The target is urease subunit beta from Marinomonas sp.: MIPGEIQVAEGVIELNVGRKTVKIRVENTGDRPVQIGSHYHFYEVNPALSFDRELTKGFRLNIASGTAVRFEPGQGREVELVEYAGTKTIYGFRGEVMGKLVGAE

The starting binder is an antibody Fv: VH: QVQLVQSGAEVKKPGASVKVSCKASGYIFINHQINWMRQAPGQGLEWMGWIYPRNGKTTYADKFQGRVTFTLDTSISTAYMELSRLRSDDTAVYYCARLDLPLVTGRPKESIWGQGTLVTVSS VL: DVVMTQSPLSLPVTLGQPASISCRSSQSIVDSSGYTLLHWYLQKPGQSPQLLIYLVSNRASGVPDRFSGSGSGTDFTLKISRVEAEDVGVYYCMQYLNLRYTFGQGTKLEIK

Co-folded model of the target and the binder:
Amino acid sequence: MIPGEIQVAEGVIELNVGRKTVKIRVENTGDRPVQIGSHYHFYEVNPALSFDRELTKGFRLNIASGTAVRFEPGQGREVELVEYAGTKTIYGFRGEVMGKLVGAE
Amino acid sequence: QVQLVQSGAEVKKPGASVKVSCKASGYIFINHQINWMRQAPGQGLEWMGWIYPRNGKTTYADKFQGRVTFTLDTSISTAYMELSRLRSDDTAVYYCARLDLPLVTGRPKESIWGQGTLVTVSS
Amino acid sequence: DVVMTQSPLSLPVTLGQPASISCRSSQSIVDSSGYTLLHWYLQKPGQSPQLLIYLVSNRASGVPDRFSGSGSGTDFTLKISRVEAEDVGVYYCMQYLNLRYTFGQGTKLEIK
Repeated sequence: MIPGEIQVAEGVIELNVGRKTVKIRVENTGDRPVQIGSHYHFYEVNPALSFDRELTKGFRLNIASGTAVRFEPGQGREVELVEYAGTKTIYGFRGEVMGKLVGAE
Repeated sequence: QVQLVQSGAEVKKPGASVKVSCKASGYIFINHQINWMRQAPGQGLEWMGWIYPRNGKTTYADKFQGRVTFTLDTSISTAYMELSRLRSDDTAVYYCARLDLPLVTGRPKESIWGQGTLVTVSS
Repeated sequence: DVVMTQSPLSLPVTLGQPASISCRSSQSIVDSSGYTLLHWYLQKPGQSPQLLIYLVSNRASGVPDRFSGSGSGTDFTLKISRVEAEDVGVYYCMQYLNLRYTFGQGTKLEIK
């Protein structure tokens, strides 16, 4: 435990301010490298990138600010996305919805 | 319901061309690649290439490079495969398919294939 | 390109007995995220191919649990624990590294 650091009960904070994440497979169908920065709205990225695009509305890459992910020609790779800050998470309203969204069930 | 519905059987002479259509329904057409395969009588599956409707990019298997062309009409969610300078060994059933799979939990894990189009090349 | 080699090419089997089909890739088919890009398809007589196993070992939607896939490196196996009459058809392995697809030659499963 770090001295001087006050932690609120984890469950309370996560229920009120959590951000949704999703993992997707992205494939570069082009013949040139494509680089996507941390802040780009993933739904709108380079059309050469092939993925389940409808899942990505309101999401960006879950990577450090100011960094990027590179997709080589013909490369497929998994990436993790995160909702933009301020997007309300549908979490805990309905048990069946939460189970489906988190993917562990 | 996601479907790929192909055009009907064709009979062609050597040296001609054939154009097979593949109409998609039940999903957003530009979000998924369309792959083309063929299968000669009594033979295995052979990949011919793919087209990505969002940007029109194509990739062709080396064997078909220069003889096959993939095109689209996105207004009717339809992909086309044209094979030129036909030979008798091009006699086959031709398939279009969506081979990509969703990775998220709760989505069906299945590929979607057209019903196949028999092309017969004979003199 | 990656060559996929299946064995056997013809597989007669007695109903209720196990069956095993081998598939070997000429090189690694692992992507940059660590996924092994290997699927199995079944083509029943007179039908289009259908997805059976994806990513080596995962059953596709609606596939009975008597089907299992395994493998590592370049060697992969499809097993059927108890063959049923509806299992007749041609089985294909397929790889798709770098968005270039190749199929094995196919294994024709028949009931003795």

Binder residues are marked HC (heavy chain) or LC (light chain), and unmarked residues belong to the target. Numbering runs sequentially along each chain.

The site spans two target strands, Val22 to Asn28 and Gly74 to Glu78, loops at Thr29 to Gly30 and Pro47 to Asp52, and a helical stretch, Arg53 to Leu55. The heavy chain covers the loops, the helix and part of the first strand, while the light chain lies mainly across the strands. All structures and binding effects here are computed, not measured. Each trial is compared with the working design, the best variant up to that point.

Trial 1. What happens on changing HC glutamine 33 to tyrosine in CDR-H1 and HC threonine 105 to tyrosine in CDR-H3?

Prediction: Predicted affinity is lower, and the starting design stays. HC Gln33 hydrogen-bonds to Glu27 and Ser50, while HC Thr105 has no consistent target contact. The variant cannot be placed reliably, so its contacts are unknown and neither replacement can be singled out.

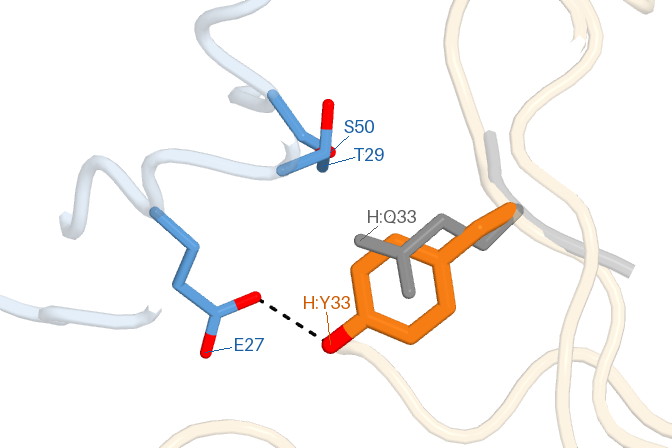
HC glutamine 33 to tyrosine is shown with Glu27, Thr29 and Ser50, with the old side chain gray, the new one orange and target residues blue. In every panel, a dashed line is a polar contact in that particular model; only those that persist from model to model count as bonds in the text.

Trial 2. How does the design respond to changing LC serine 33 to aspartate in CDR-L1?

Prediction: This is a predicted loss, so serine remains. LC Ser33 rests against Glu78 and hydrogen-bonds to its backbone. Aspartate adds a negative charge at that position, but the new pose is too uncertain to show whether charge is responsible.

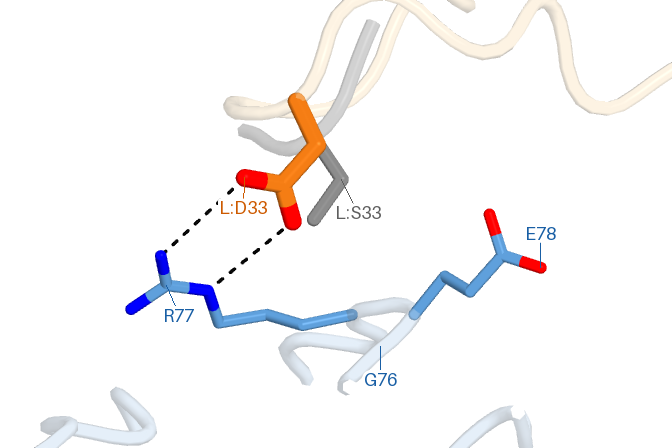
LC serine 33 to aspartate is shown with Gly76, Arg77 and Glu78, with the old binder overlaid on the new pose.

Trial 3. What follows from changing HC valine 104 to threonine in CDR-H3?

Prediction: Predicted affinity is lower, and valine is kept. HC Val104 sits against Leu55. Threonine keeps that contact, reaches Val22 and Lys23, and forms a main-chain hydrogen bond with Lys23. Elsewhere, HC Asn31 gains contacts with the helix, but HC Leu103 leaves Arg25 and LC Leu99 leaves Thr29. A hydroxyl among nonpolar side chains may cost more than the added contacts return.

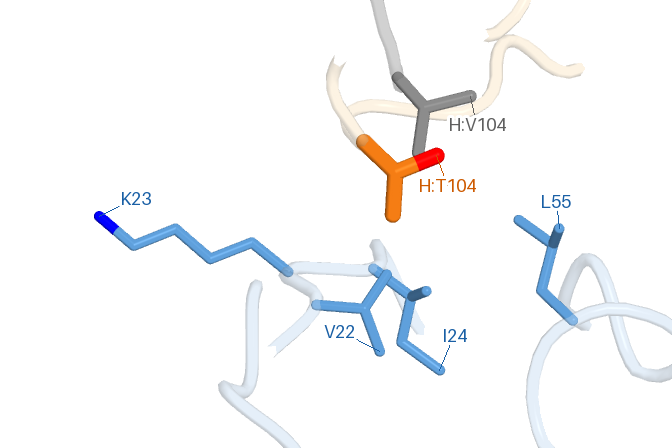
HC valine 104 to threonine is shown with Val22, Lys23, Ile24 and Leu55.

Trial 4. What about changing HC glutamine 33 to leucine together with HC lysine 57 to asparagine in CDR-H2?

Prediction: The pair brings a predicted gain, and both enter the working design. HC Leu33 gives up the hydrogen bonds to Glu27 and Ser50 and only skims the target. Where HC Lys57 grazes Thr29, asparagine fits against it and hydrogen-bonds to both its side chain and backbone, while HC Asn55 loses its own bond to Thr29. A short amide plausibly suits this loop, though the two replacements are not tested separately.

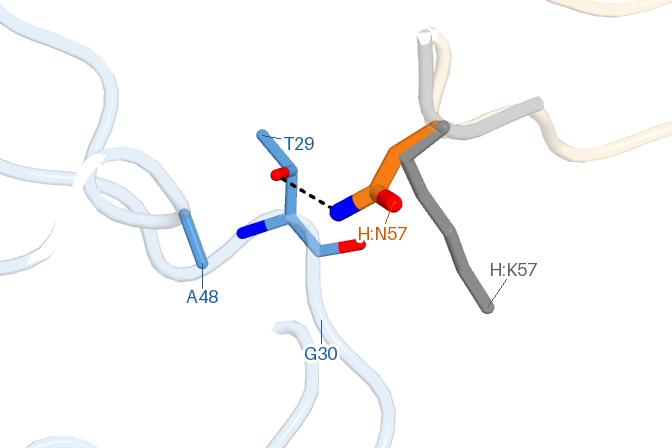
HC lysine 57 to asparagine is shown with Thr29, Gly30 and Ala48, with the old binder overlaid on the new pose.

Trial 5. What comes of changing HC asparagine 55 to tryptophan in CDR-H2 and LC glycine 34 to isoleucine in CDR-L1?

Prediction: Predicted affinity is lower, and neither is kept. HC Asn55 only brushes the target, whereas tryptophan presses against Pro47 and Ala48. The pose shifts, and HC Asn57 loses its packing against Thr29. LC position 34 makes no consistent contact in either form. The large ring may displace the binder, or losing a flexible glycine may strain CDR-L1.

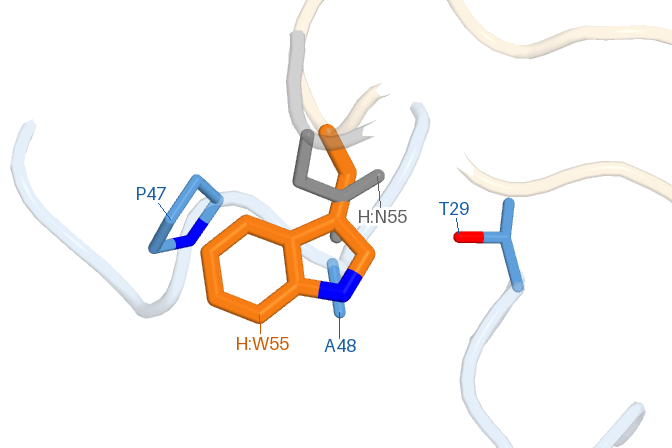
HC asparagine 55 to tryptophan is shown with Thr29, Pro47 and Ala48.

Trial 6. What is the effect of changing HC leucine 103 to isoleucine in CDR-H3?

Prediction: Predicted affinity is about the same, so leucine stays. HC Leu103 lies along Arg25, while isoleucine meets Ile24 and Leu55. Moving the branch point appears to exchange one patch of packing for another of similar value.

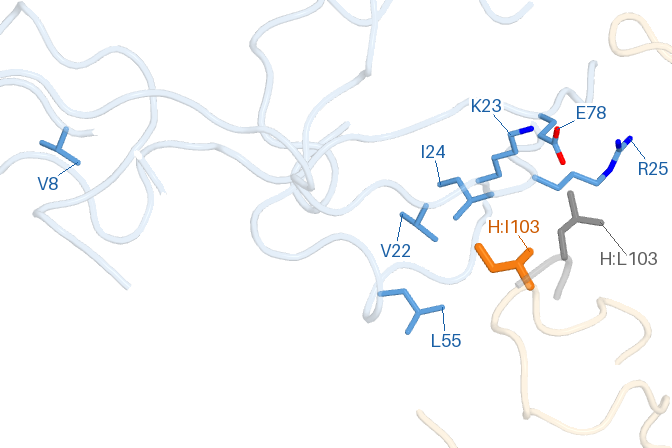
HC leucine 103 to isoleucine is shown with target residues including Ile24, Arg25 and Leu55.

Trial 7. How does the design fare on changing HC arginine 107 to lysine in CDR-H3?

Prediction: Little change is predicted, and arginine remains. HC Arg107 forms a salt bridge with Asp52 and touches Leu55, whereas lysine hardly reaches Asp52. Lysine retains the positive charge, and new packing elsewhere, including HC Leu103 against Ile24, may compensate.

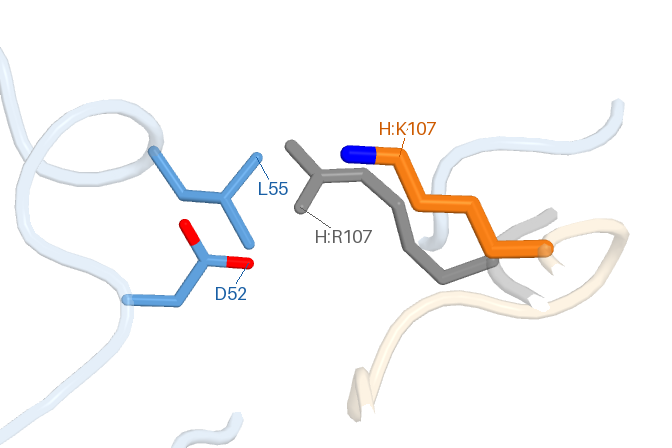
HC arginine 107 to lysine is shown with Asp52 and Leu55.

Trial 8. What happens on changing HC asparagine 55 to serine?

Prediction: Predicted affinity is higher, and serine joins the working design. Both side chains make only glancing contact with Thr29, Pro47 and Ala48, so the contacts do not explain the gain. A smaller residue may simply fit more easily beside these loops.

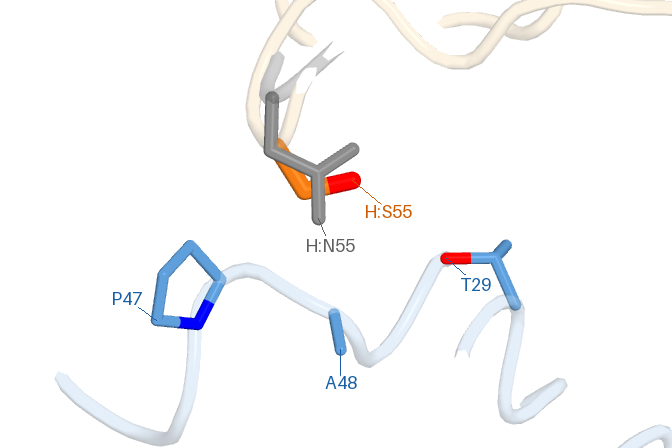
HC asparagine 55 to serine is shown with Thr29, Pro47 and Ala48.

Trial 9. What about changing HC tyrosine 52 to glutamate and HC arginine 54 to threonine, both in CDR-H2?

Prediction: The predicted loss is large, and both are discarded. HC Tyr52 lies against Thr29, Leu49 and Ser50 and hydrogen-bonds to the Leu49 backbone. HC Arg54 rests on Pro47 and Arg53. No reliable pose emerges for the variant. Removing two large side chains probably strips away much of this packing, though their shares are unknown.

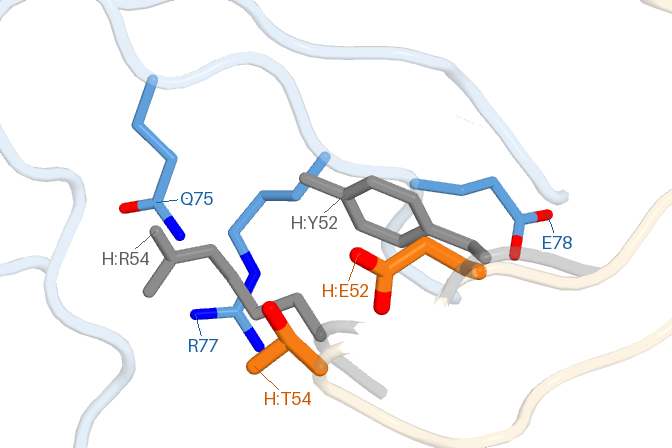
HC tyrosine 52 to glutamate and HC arginine 54 to threonine are shown with Gln75, Arg77 and Glu78, with the old binder overlaid on the new pose.

Trial 10. What does changing LC serine 33 to aspartate do in the present working design?

Prediction: Predicted affinity is essentially unchanged, and serine stays. Aspartate keeps the hydrogen bond to the Glu78 backbone but loses the packing there. HC Leu103 gains contact with Glu78, while HC Asn57 loses its bond to the Thr29 backbone. The contrast with trial 2 suggests that a replacement's cost depends on the rest of the interface.

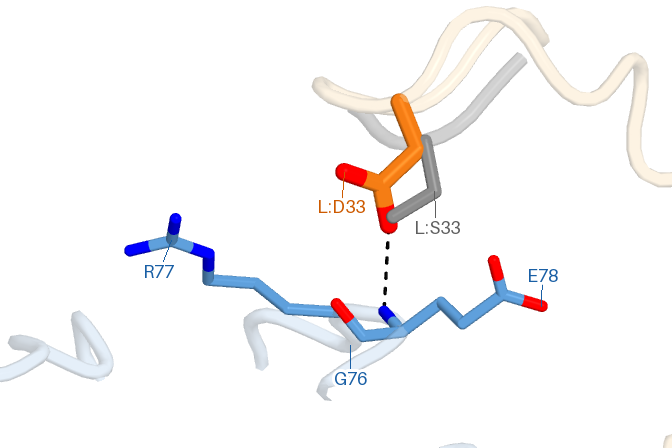
LC serine 33 to aspartate is shown with Gly76, Arg77 and Glu78.

Trial 11. What follows from changing HC arginine 54 to tyrosine along with HC leucine 103 to isoleucine?

Prediction: Predicted affinity holds roughly level, so neither is adopted. Tyrosine preserves the packing with Pro47 and Arg53 and removes a positive charge close to Arg53. HC Ile103 loses leucine's contact with Ile24 and only grazes Glu78, and HC Asn57 loses its bond to the Thr29 backbone. Any relief of repulsion may be small or offset by these losses.

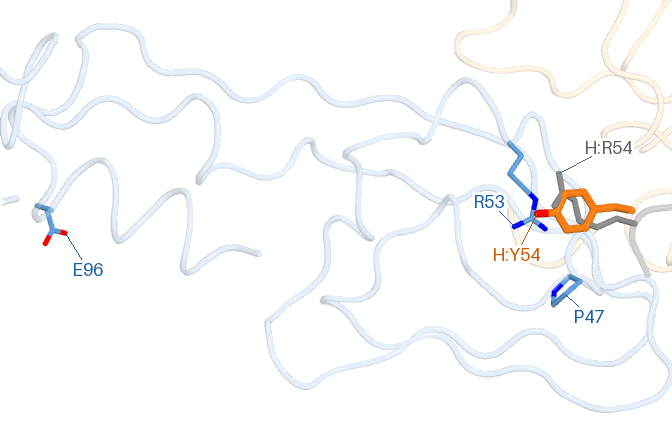
HC arginine 54 to tyrosine is shown with Pro47, Arg53 and Glu96.

Trial 12. What comes of changing HC asparagine 57 to arginine and HC threonine 58 to lysine in CDR-H2?

Prediction: Predicted affinity is far lower, and the working design stands. Arginine still touches Thr29 and bonds to its backbone, but lacks asparagine's bond to the side chain. HC position 58 has no consistent contact before or after, and HC Tyr52 loses its packing with Leu49. The missing bond or the two added positive charges could contribute.

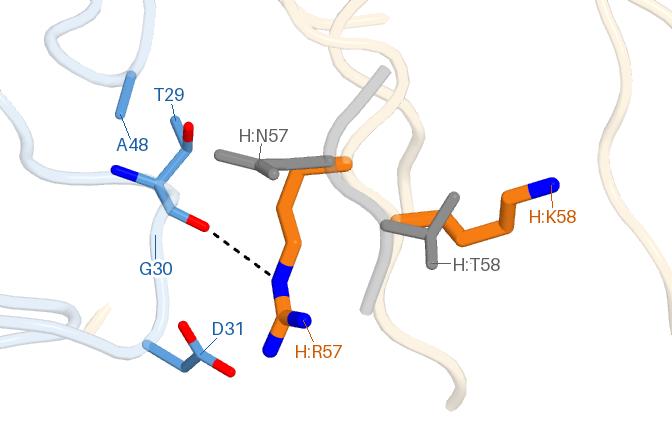
HC asparagine 57 to arginine and HC threonine 58 to lysine are shown with target Thr29, Gly30, Asp31 and Ala48.

Trial 13. What is the effect of changing LC leucine 99 to methionine in CDR-L3?

Prediction: The result is a predicted gain, and methionine is carried forward. LC Leu99 contacts Glu27 and Thr29. Methionine keeps both and also reaches Gly74. Its longer, unbranched side chain probably fills space beside a glycine, where the target backbone is easy to approach.

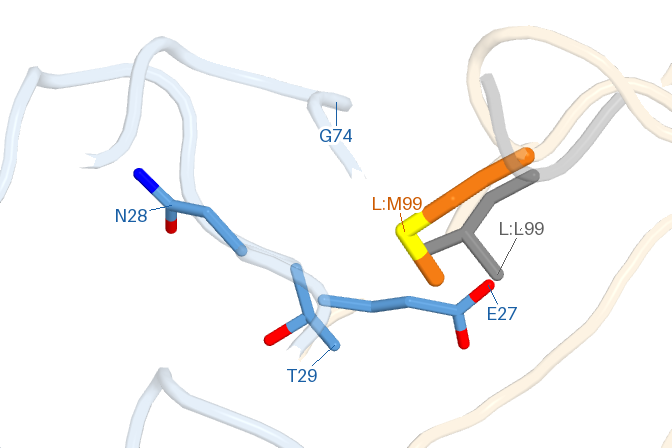
LC leucine 99 to methionine is shown with Glu27, Asn28, Thr29 and Gly74.

Trial 14. How does the design respond to changing LC serine 33 to asparagine?

Prediction: Predicted affinity is lower, so serine is retained. Asparagine keeps the bond to the Glu78 backbone and adds packing with Arg77 and Glu78. Although other contacts also form, HC Asn31 loses its hydrogen bond to Glu54 and HC Val104 leaves Leu55. A closer fit at this edge may loosen the hold on the helix.

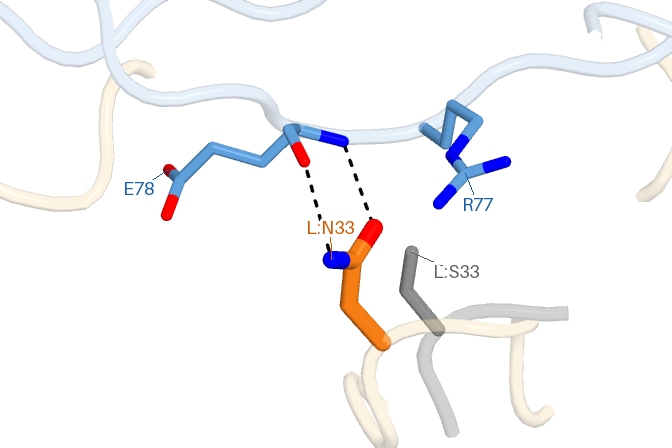
LC serine 33 to asparagine is shown with Arg77 and Glu78.

Trial 15. What happens on changing LC serine 32 to aspartate in CDR-L1?

Prediction: There is no clear predicted gain or loss, and serine stays. Both residues hydrogen-bond to Gln75, and the added charge forms no salt bridge. Either polar side chain seems able to serve here.

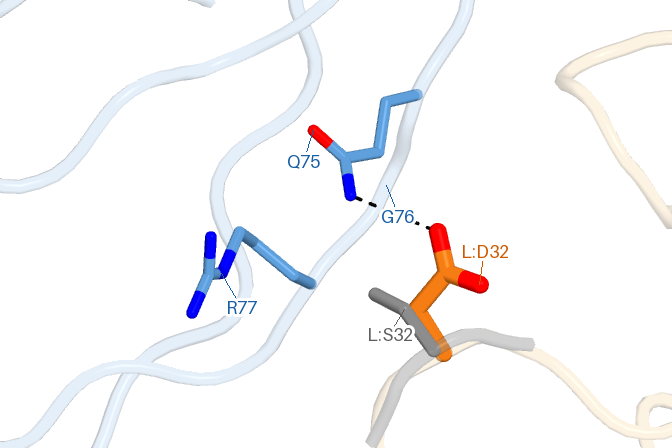
LC serine 32 to aspartate is shown with Gln75, Gly76 and Arg77.

Trial 16. What about changing HC tryptophan 50 to histidine in CDR-H2?

Prediction: A predicted loss follows, and tryptophan is kept. HC Trp50 rests against Thr29, while histidine makes no consistent target contact. HC Tyr52 and HC Asn57 also lose their hydrogen bonds to the target backbone. The larger ring may both cover Thr29 and hold its neighbours in position.

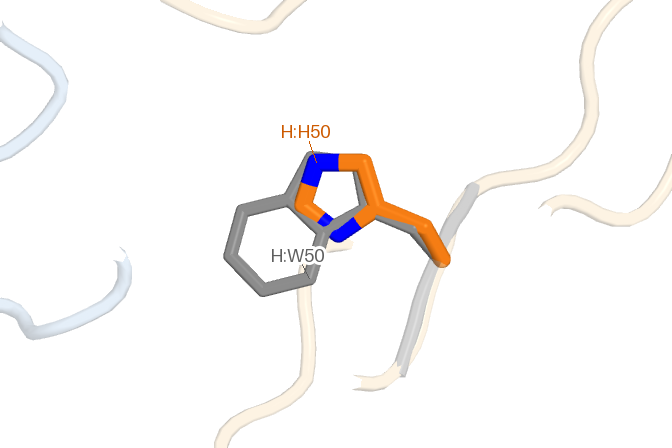
HC tryptophan 50 to histidine is shown with the old binder overlaid on the new pose and no target residue near enough to draw.

The best design is the one from trial 13, with far higher predicted affinity than the start and a confidently modelled interface. It combines HC glutamine 33 to leucine, HC asparagine 55 to serine, HC lysine 57 to asparagine and LC leucine 99 to methionine.

Its sequence is: VH: QVQLVQSGAEVKKPGASVKVSCKASGYIFINHLINWMRQAPGQGLEWMGWIYPRSGNTTYADKFQGRVTFTLDTSISTAYMELSRLRSDDTAVYYCARLDLPLVTGRPKESIWGQGTLVTVSS VL: DVVMTQSPLSLPVTLGQPASISCRSSQSIVDSSGYTLLHWYLQKPGQSPQLLIYLVSNRASGVPDRFSGSGSGTDFTLKISRVEAEDVGVYYCMQYLNMRYTFGQGTKLEIK

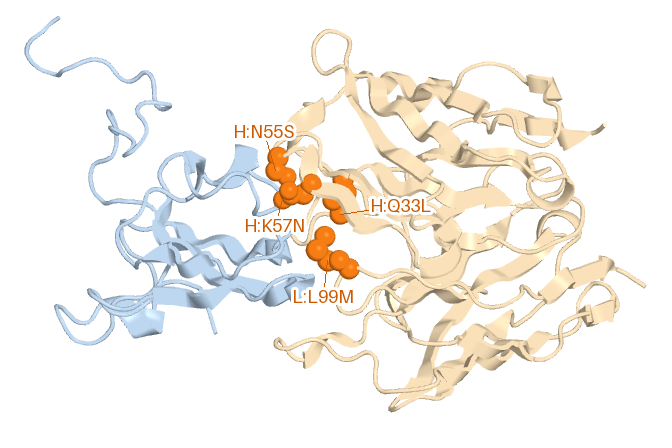
The whole final complex is shown with the target pale blue, the binder pale orange and the side chains that differ from the start as orange spheres.

Against this target, the predictions favor a binder that surrounds Thr29: large aromatics at HC Trp50 and HC Tyr52, a short hydrogen-bonding amide at HC Asn57, and a flexible nonpolar chain at LC Met99. They prefer a small serine at HC position 55, while HC Leu33 is supported only in combination with HC Asn57.

Around that centre, the favored design sets nonpolar HC Leu103 and HC Val104 against Ile24 and Leu55. Salt bridges join HC Arg107 to Asp52 and LC Asp31 to Arg25, and LC Ser32, LC Ser33 and LC Tyr35 hydrogen-bond along the second strand, although LC Asp31 and LC Tyr35 are never varied. HC Ile103, HC Lys107 and LC Asp32 are each tolerated.

The predictions disfavor threonine at HC position 104, histidine at HC position 50 and asparagine at LC position 33, where aspartate is at best neutral. Paired replacements also caution, less specifically, against bulk at HC position 55, removing HC Tyr52 and HC Arg54 together, and positive charges at both HC positions 57 and 58.